Exploring a nanobody interface with a Saccharothrix immunity protein

The surface that this nanobody covered on its target, immunity protein 35 of a Saccharothrix polymorphic toxin system, was built from strands, loops and a short stretch of helix. It offered acidic and polar side chains, a hydrophobic patch of leucine, valine and phenylalanine, and a proline-containing loop.

Target sequence: MTATLADEVPEPGGSTSFAEAEFEALIQGILKEDPPRLFAIVEEYGEREDAHVGAWGLAFSDHAEVITTEGTLRVGTQSADSALRFFKAPNITPRVVWADGLDDTWSGVTR

Starting nanobody: QVQLQESGGGLVQAGGSLRLSCAASGNILIGFTSGWYRQAPGKEREFVAAIGGSGRPNYADSVKGRFTISRDNAKNTVYLQMNSLKPEDTAVYYCASGGPTYWGQGTQVTVSS

This is the structural model for those sequences.
């Protein structure tokens, strides 16, 4: 599908356009090619004593972008896991929690 | 290049107080887990306190109730308020940020009996 639609994309000087439904399908196909994954960096305090979200991020296929919850810091990392080092301390164990699907346990915690 | 600079160390009598500051150039300190560590002569560097990326503090048992870590996002600075100081608190105090990634040069705290 996407290869056929790509051949119909207008070039400079072109006049081809898509029907509305076909164009919406094209957009959905583009989004499927390499979508990023949403994650949180969750800080575990002690041994299951407490948990707080230290950052949110988007993981792309070859890098991740991470935004801290308290500060305004944004940092690029090689992966979601490689960002964990920035959140480590004794008695603070960070972990990546993927939140790009429905996980009622996690999506309900921050209320 | 991120640089961390500690200040506020010095000589103090037992039972006294000091406030350490750690100022960062750049914005690493504001968002990441930051902390204070200390090293006494002839000893290993040990954990004192940390403040997570979330802003939640955590303390070593030996300082809990006496020391308070805090962060001021507007000033890009982490603080350690040290109360009820003991001779055993004598050490060089180091600030770290980005977890253990970036370190300051340290500031001396000496508590006389």
């Amino acid at each position: 599908m996407t290869a056929t639609l790509a051949d119909e994309v207008p070039e400079p000087g072109g006049s081809t356009s898509f029907a509305e439904a076909e164009f919406e399908a094209l957009i959905q196909g583009i989004l499927k090619e390499d979508p990023p994954r949403l994650f949180a960096i969750v800080e575990e305090y002690g041994e299951r004593e407490d948990a707080h979200v230290g950052a949110w991020g988007l993981a792309f296929s070859d890098h991740a972008e991470v935004i801290t919850t308290e500060g305004t810091l944004r940092v690029g990392t090689q992966s979601a896991d490689s960002a964990l080092r920035f959140f480590k301390a004794p008695n603070i164990t960070p972990r990546v929690v993927w939140a790009d699907g429905l996980d009622d346990t996690w999506s309900g915690v921050t209320r | 290049q991120v640089q961390l600079q500690e200040s506020g160390g010095g000589l103090v009598q037992a039972g006294g107080s000091l406030r350490l500051s750690c100022a960062a150039s750049g914005n690493i300190l504001i968002g990441f887990t930051s902390g204070w560590y200390r090293q006494a002569p002839g000893k290993e560097r040990e954990f004192v306190a940390a403040i997570g990326g979330s802003g939640r503090p955590n303390y070593a048992d030996s300082v809990k109730g006496r020391f308070t870590i805090s962060r001021d996002n507007a000033k890009n600075t982490v603080y350690l308020q040290m109360n009820s100081l003991k001779p055993e608190d004598t050490a060089v105090y180091y600030c770290a940020s980005g977890g253990p990634t970036y370190w300051g040069q340290g500031t001396q705290v000496t508590v006389s009996s």

All structures and outcomes here were computed, not measured. Numbering runs sequentially along each chain and follows no antibody scheme.

In the starting model, the binder's CDR1 loop lay against the hydrophobic patch around target F86 and F87, CDR2 met target E43, Y45, D50 and H52, and CDR3 reached the backbone of target F86. Each variant was made from the best design so far, called the reference, and compared with it.

Once S54→D and Y102→R were made in the binder, the predicted interaction was undermined. In CDR2, S54 had hydrogen-bonded to target E43 and Y45 and rested against H52. Aspartate lost those contacts and put a negative charge beside E43. Position 102, in CDR3, made no steady contact as either residue, so charge repulsion at position 54 was the likelier cause, although the changes were not separated.

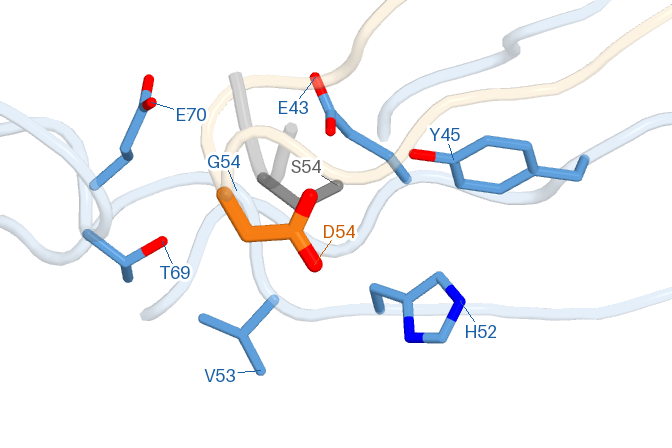
Binder S54→D near target E43, Y45 and H52, with the old side chain gray, the new one orange and target residues blue. These views use one predicted model apiece and draw its polar contacts as dashes; only those that persist from model to model count as bonds in the text.

The computed verdict on G31→A with N58→S was improved binding. In CDR1, alanine packed against target L73, which glycine had only grazed. In CDR2, serine kept the contact with target Y45 but traded asparagine's contacts with I92 and the P90 backbone for a hydrogen bond to N91. Binder F47 also gained packing on N91. Either change could have supplied the benefit, and both were carried forward in the new reference.

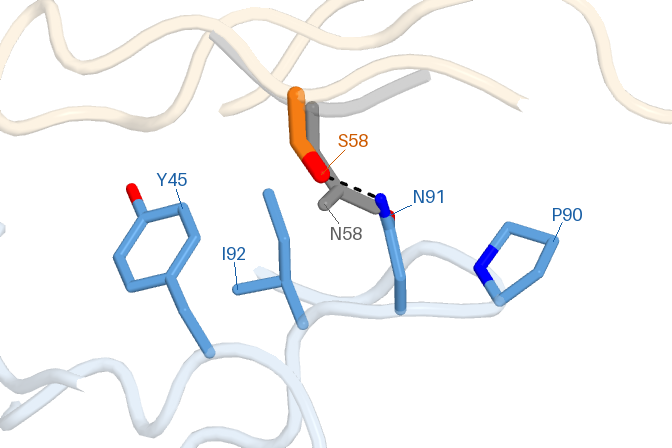
Binder N58→S beside target Y45, P90, N91 and I92.

The Y59→T and G98→I changes seemed to hurt predicted binding badly. Binder Y59, in CDR2, had only brushed target N91, and G98, in CDR3, had lightly touched target R85 and F86. The variant could not be placed reliably on the target, so its contacts were unknown. A branched side chain in place of glycine may have crowded or reshaped CDR3.

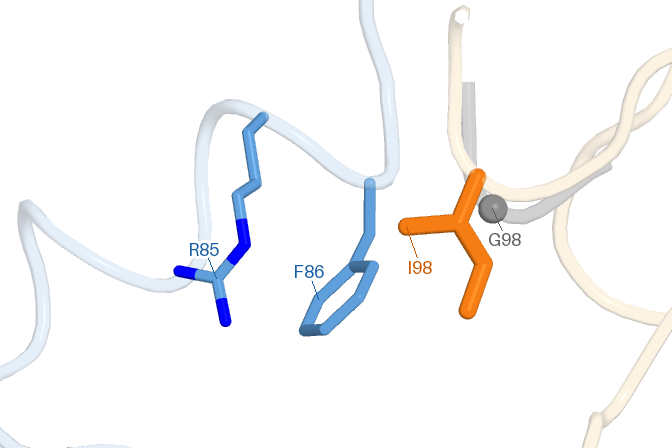
Binder G98→I near target R85 and F86, with the variant laid onto the reference pose.

In the computational screen, A50→D with S54→P, both in CDR2, was predicted to weaken binding greatly. No trustworthy arrangement of the complex emerged. Aspartate brought a charge to a position that had skimmed target A89, N91 and I92, while proline removed the hydroxyl available to target E43 and Y45 and restricted the backbone. Either could have been damaging.

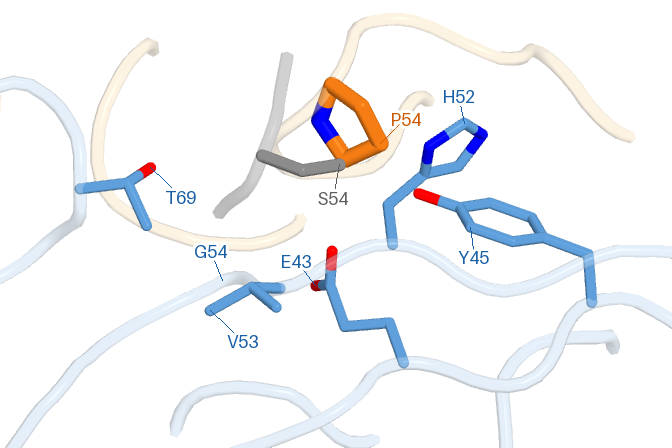
Binder S54→P near target E43, Y45 and H52.

For T33→V, in CDR1, the predicted binding outlook was negative. Valine, similar in shape to threonine, kept the backbone hydrogen bond with target F86 and the packing on F87. Lacking a hydroxyl, however, it lost the hydrogen bond to the F87 backbone, and binder G99 also lost its backbone bond to F86. This suggested that threonine's polar group mattered as well as its shape.

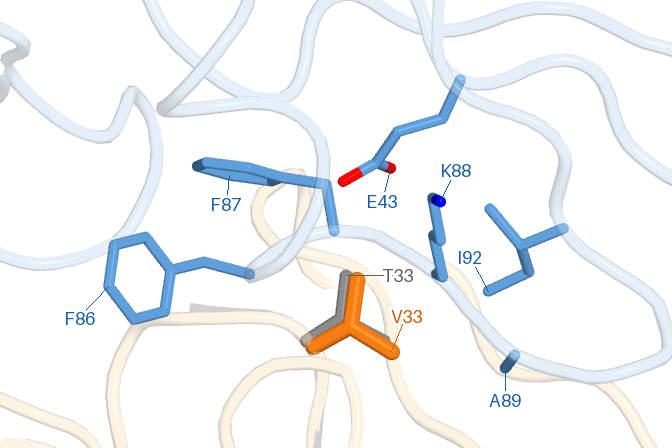
Binder T33→V beside target F86, F87 and their neighbors.

Binding was evaluated for G53→E with G98→D, which hurt it severely in the prediction. The backbone of binder G53, in CDR2, had hydrogen-bonded to target E43, but the variant had no dependable pose to inspect. Glutamate might have been too large or been repelled by E43. Binder G98 had again been replaced too, so the blame could not be assigned.

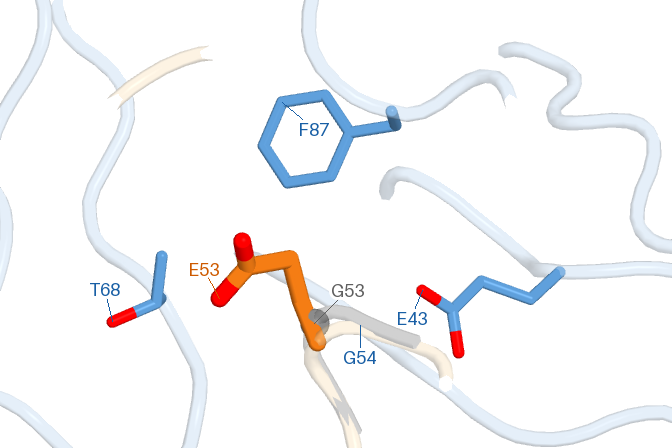
Binder G53→E near target E43, G54, T68 and F87.

Once T33→F was made, the modelled interaction was sharply undermined, and the binder's placement became uncertain. Like valine, phenylalanine had no hydroxyl to offer the backbone of target F87. Its much larger ring probably also failed to fit where the two backbones approached each other, which would explain the heavier loss.

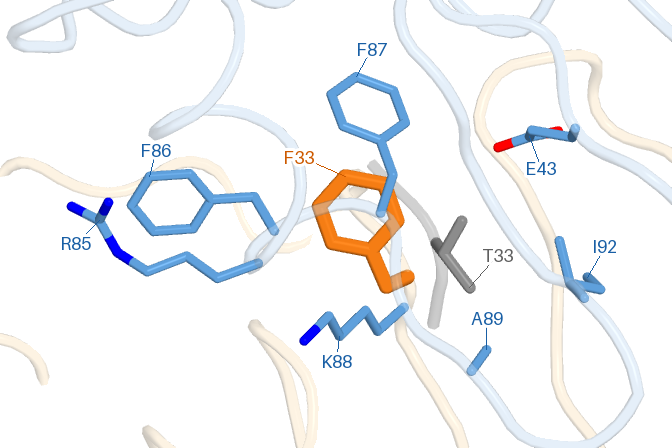
Binder T33→F among target E43, F86, F87 and I92.

The computed verdict on G53→A was improved binding. Alanine kept the backbone hydrogen bond to target E43 and added packing against target G54 and F87, while binder framework residue N73 gained contact with target G71. A methyl group apparently filled a small space without the bulk or charge of glutamate. This variant became the reference, adding A53 to A31 and S58.

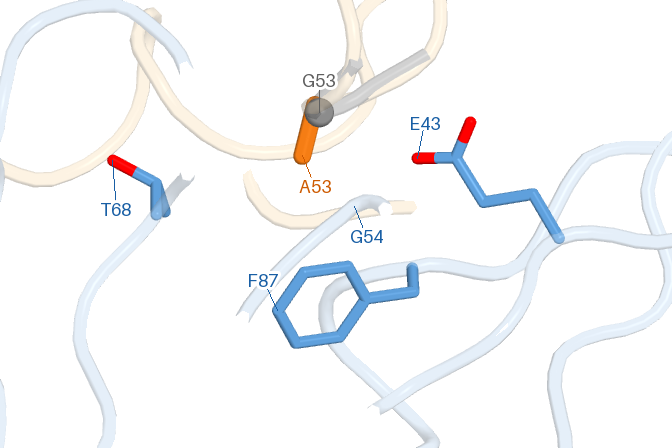
Binder G53→A near target E43, G54, T68 and F87.

The P100→E change, in CDR3, seemed to do little to predicted binding. Proline had made only glancing contact with target R85 and K88, and glutamate did the same while also brushing P90. No salt bridge formed, despite the nearby positive charges, and the change was not kept.

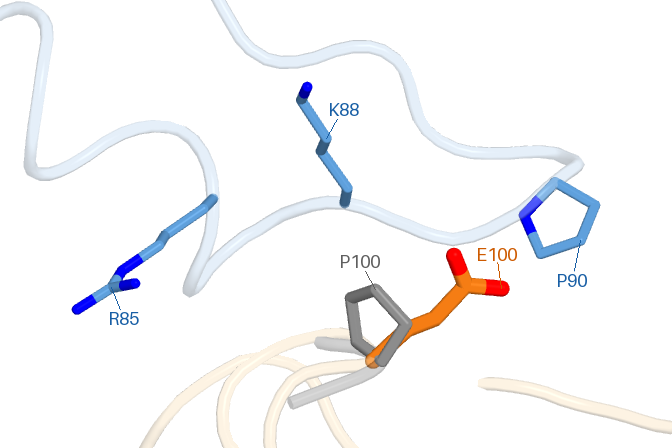
Binder P100→E near target R85, K88 and P90.

In the screen, T33→V with Y59→M was predicted to weaken binding. Methionine grazed target N91 much as tyrosine had. Valine again lost the bond to the target F87 backbone, and binder G99 again lost its bond to target F86. Binder F32 also left target T68, while binder N73 exchanged packing on target G71 for a hydrogen bond to E70. The earlier result for valine alone made it the likelier cause.

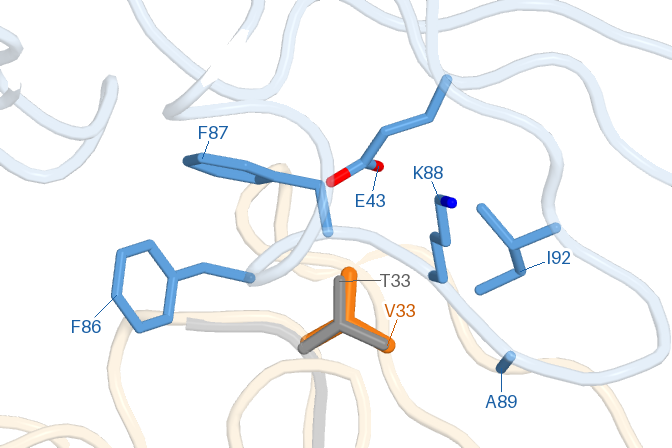
Binder T33→V with target F86, F87, A89 and I92.

For F32→R with G55→D, the predicted outlook was strongly negative. In CDR1, F32 had nestled among target T68, L73, V75, F86 and F87, whereas arginine reached only L73. In CDR2, the new aspartate pressed against the like-charged target E70. Binder L29 gained contact with target F86, but binder A31 lost its packing and T33 its hydrogen bonds. Both changes put charge in seemingly unsuitable places, and both may have contributed.

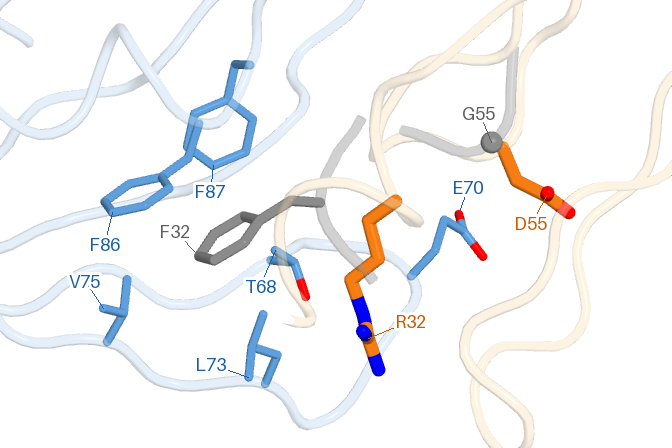
Binder F32→R and G55→D with target T68, E70, L73, V75, F86 and F87.

Binding was evaluated for F32→Y, which hurt it in the model. Tyrosine retained most of the ring's contacts but lost target L73, and binder N73 no longer packed against target G71. Even an added hydroxyl was unwelcome, suggesting, in line with the arginine variant, that this patch preferred a wholly nonpolar side chain.

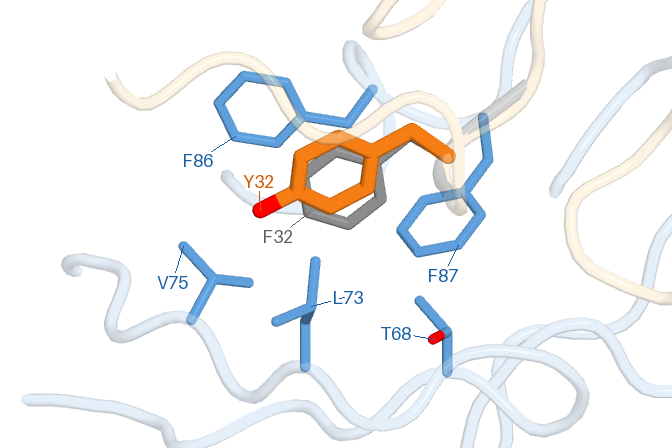
Binder F32→Y among target T68, L73, V75, F86 and F87.

Once I28→L was made, the predicted interaction stayed about as it was in the reference. Both side chains at this CDR1 position merely skimmed target L73, so moving the branch point had little packing to alter. The reference was retained.

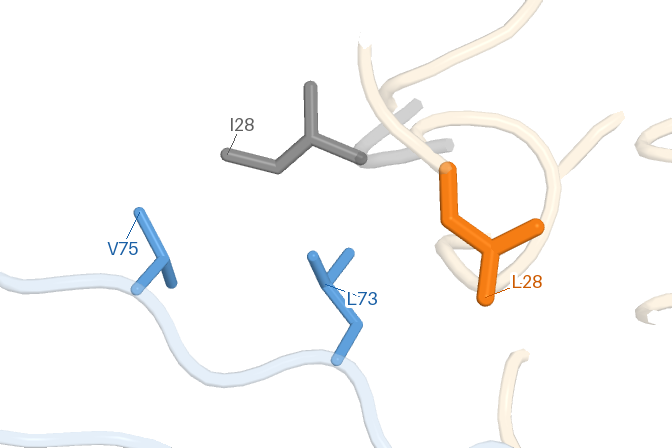
Binder I28→L near target L73 and V75.

The computed verdict on N27→A was steady binding. Neither asparagine nor alanine held a lasting contact with the target, a reminder that a residue can belong to CDR1 without belonging to the interface. The change was not carried forward.

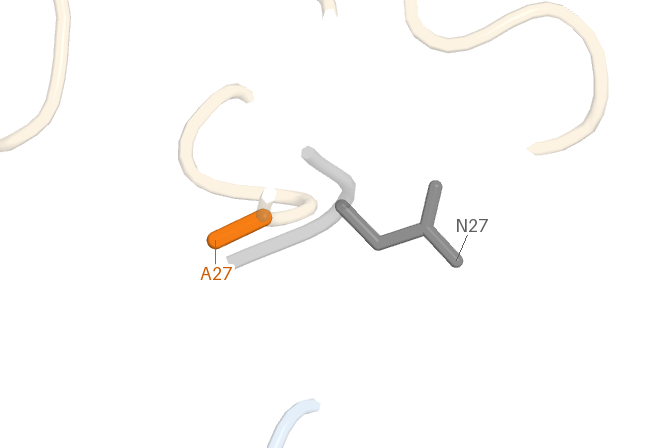
Binder N27→A, with no target residue close enough to be drawn.

The A31→M and S58→G changes seemed to hurt predicted binding. Methionine lost alanine's packing on target L73, while glycine lost the hydrogen bond to target N91 and scarcely reached Y45. Binder T33 exchanged its bonds to target F86 and F87 for contacts with E43, A89 and I92, and binder S54 lost its backbone bond to E43. The binder appeared to have shifted, whether from added bulk at position 31, lost support at 58, or both.

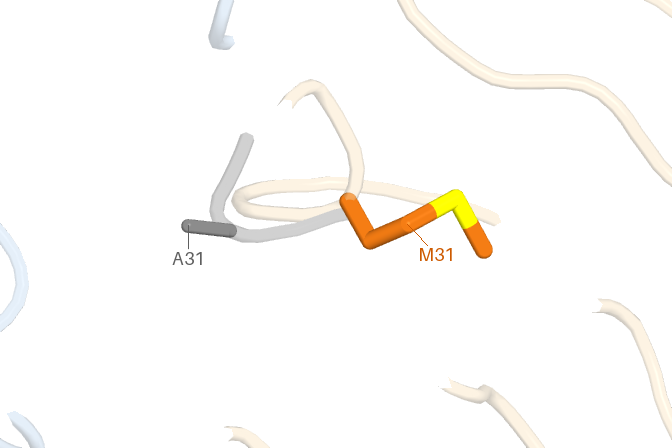
Binder A31→M, with the old binder laid onto the new pose and no target residue close enough to be drawn.

In the screen, R56→G with G99→S was predicted to weaken binding greatly. In CDR2, R56 had formed a salt bridge with target D50 and lain against Y45, D50 and H52, but glycine kept only the backbone bond to Y45. In CDR3, serine touched target K88 but gave up the backbone bond to F86. Binder L29 gained target L73, and binder N73 lost target G71. Each change removed a plausible anchor, so neither could be singled out.

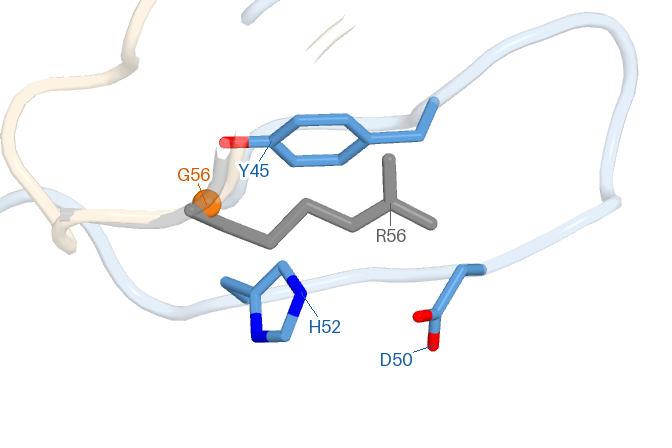
Binder R56→G beside target Y45, D50 and H52.

For I28→N, the predicted outlook was neutral. Isoleucine had lightly touched target L73, and asparagine only brushed G71 and L73. Tolerance of both leucine and a polar residue suggested that this position contributed little, and the reference stayed unchanged.

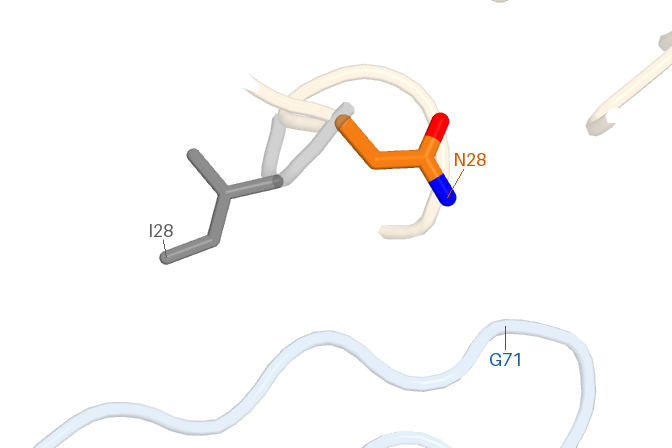
Binder I28→N near target G71, with the old binder laid onto the new pose.

The best design overall carried G31→A, G53→A and N58→S. It was predicted to bind far better than the starting nanobody, although confidence in its modelled interface was moderate.

Final nanobody: QVQLQESGGGLVQAGGSLRLSCAASGNILIAFTSGWYRQAPGKEREFVAAIGASGRPSYADSVKGRFTISRDNAKNTVYLQMNSLKPEDTAVYYCASGGPTYWGQGTQVTVSS

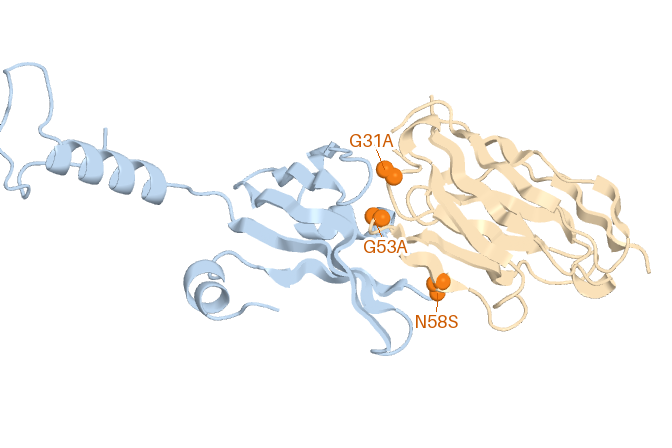
The whole final complex, with the target pale blue, the binder pale orange and side chains that differ from the start as orange spheres.

Against this target, the predictions favored a nonpolar ring, phenylalanine, at binder position 32 to cover target T68, L73, V75, F86 and F87. Next to it they favored threonine at 33, compact and able to hydrogen-bond to the target backbone. Alanine at binder position 53 gave the only gain traced to a single change, while alanine at 31 and serine at 58 were favored as a pair.

On evidence from paired changes, the predictions also favored keeping binder S54 to hydrogen-bond with target E43 and Y45, binder R56 to pair with target D50, and the binder's glycines at 98 and 99 beside the target helix. Framework residues Y37, F47, R71 and N73 made contacts but were never varied, and binder positions 27, 28 and 100 tolerated the changes tried. The predictions argued against acidic side chains near target E43 or E70, polar groups at binder position 32, and large side chains at binder position 33 and possibly at 31, 53 and 98.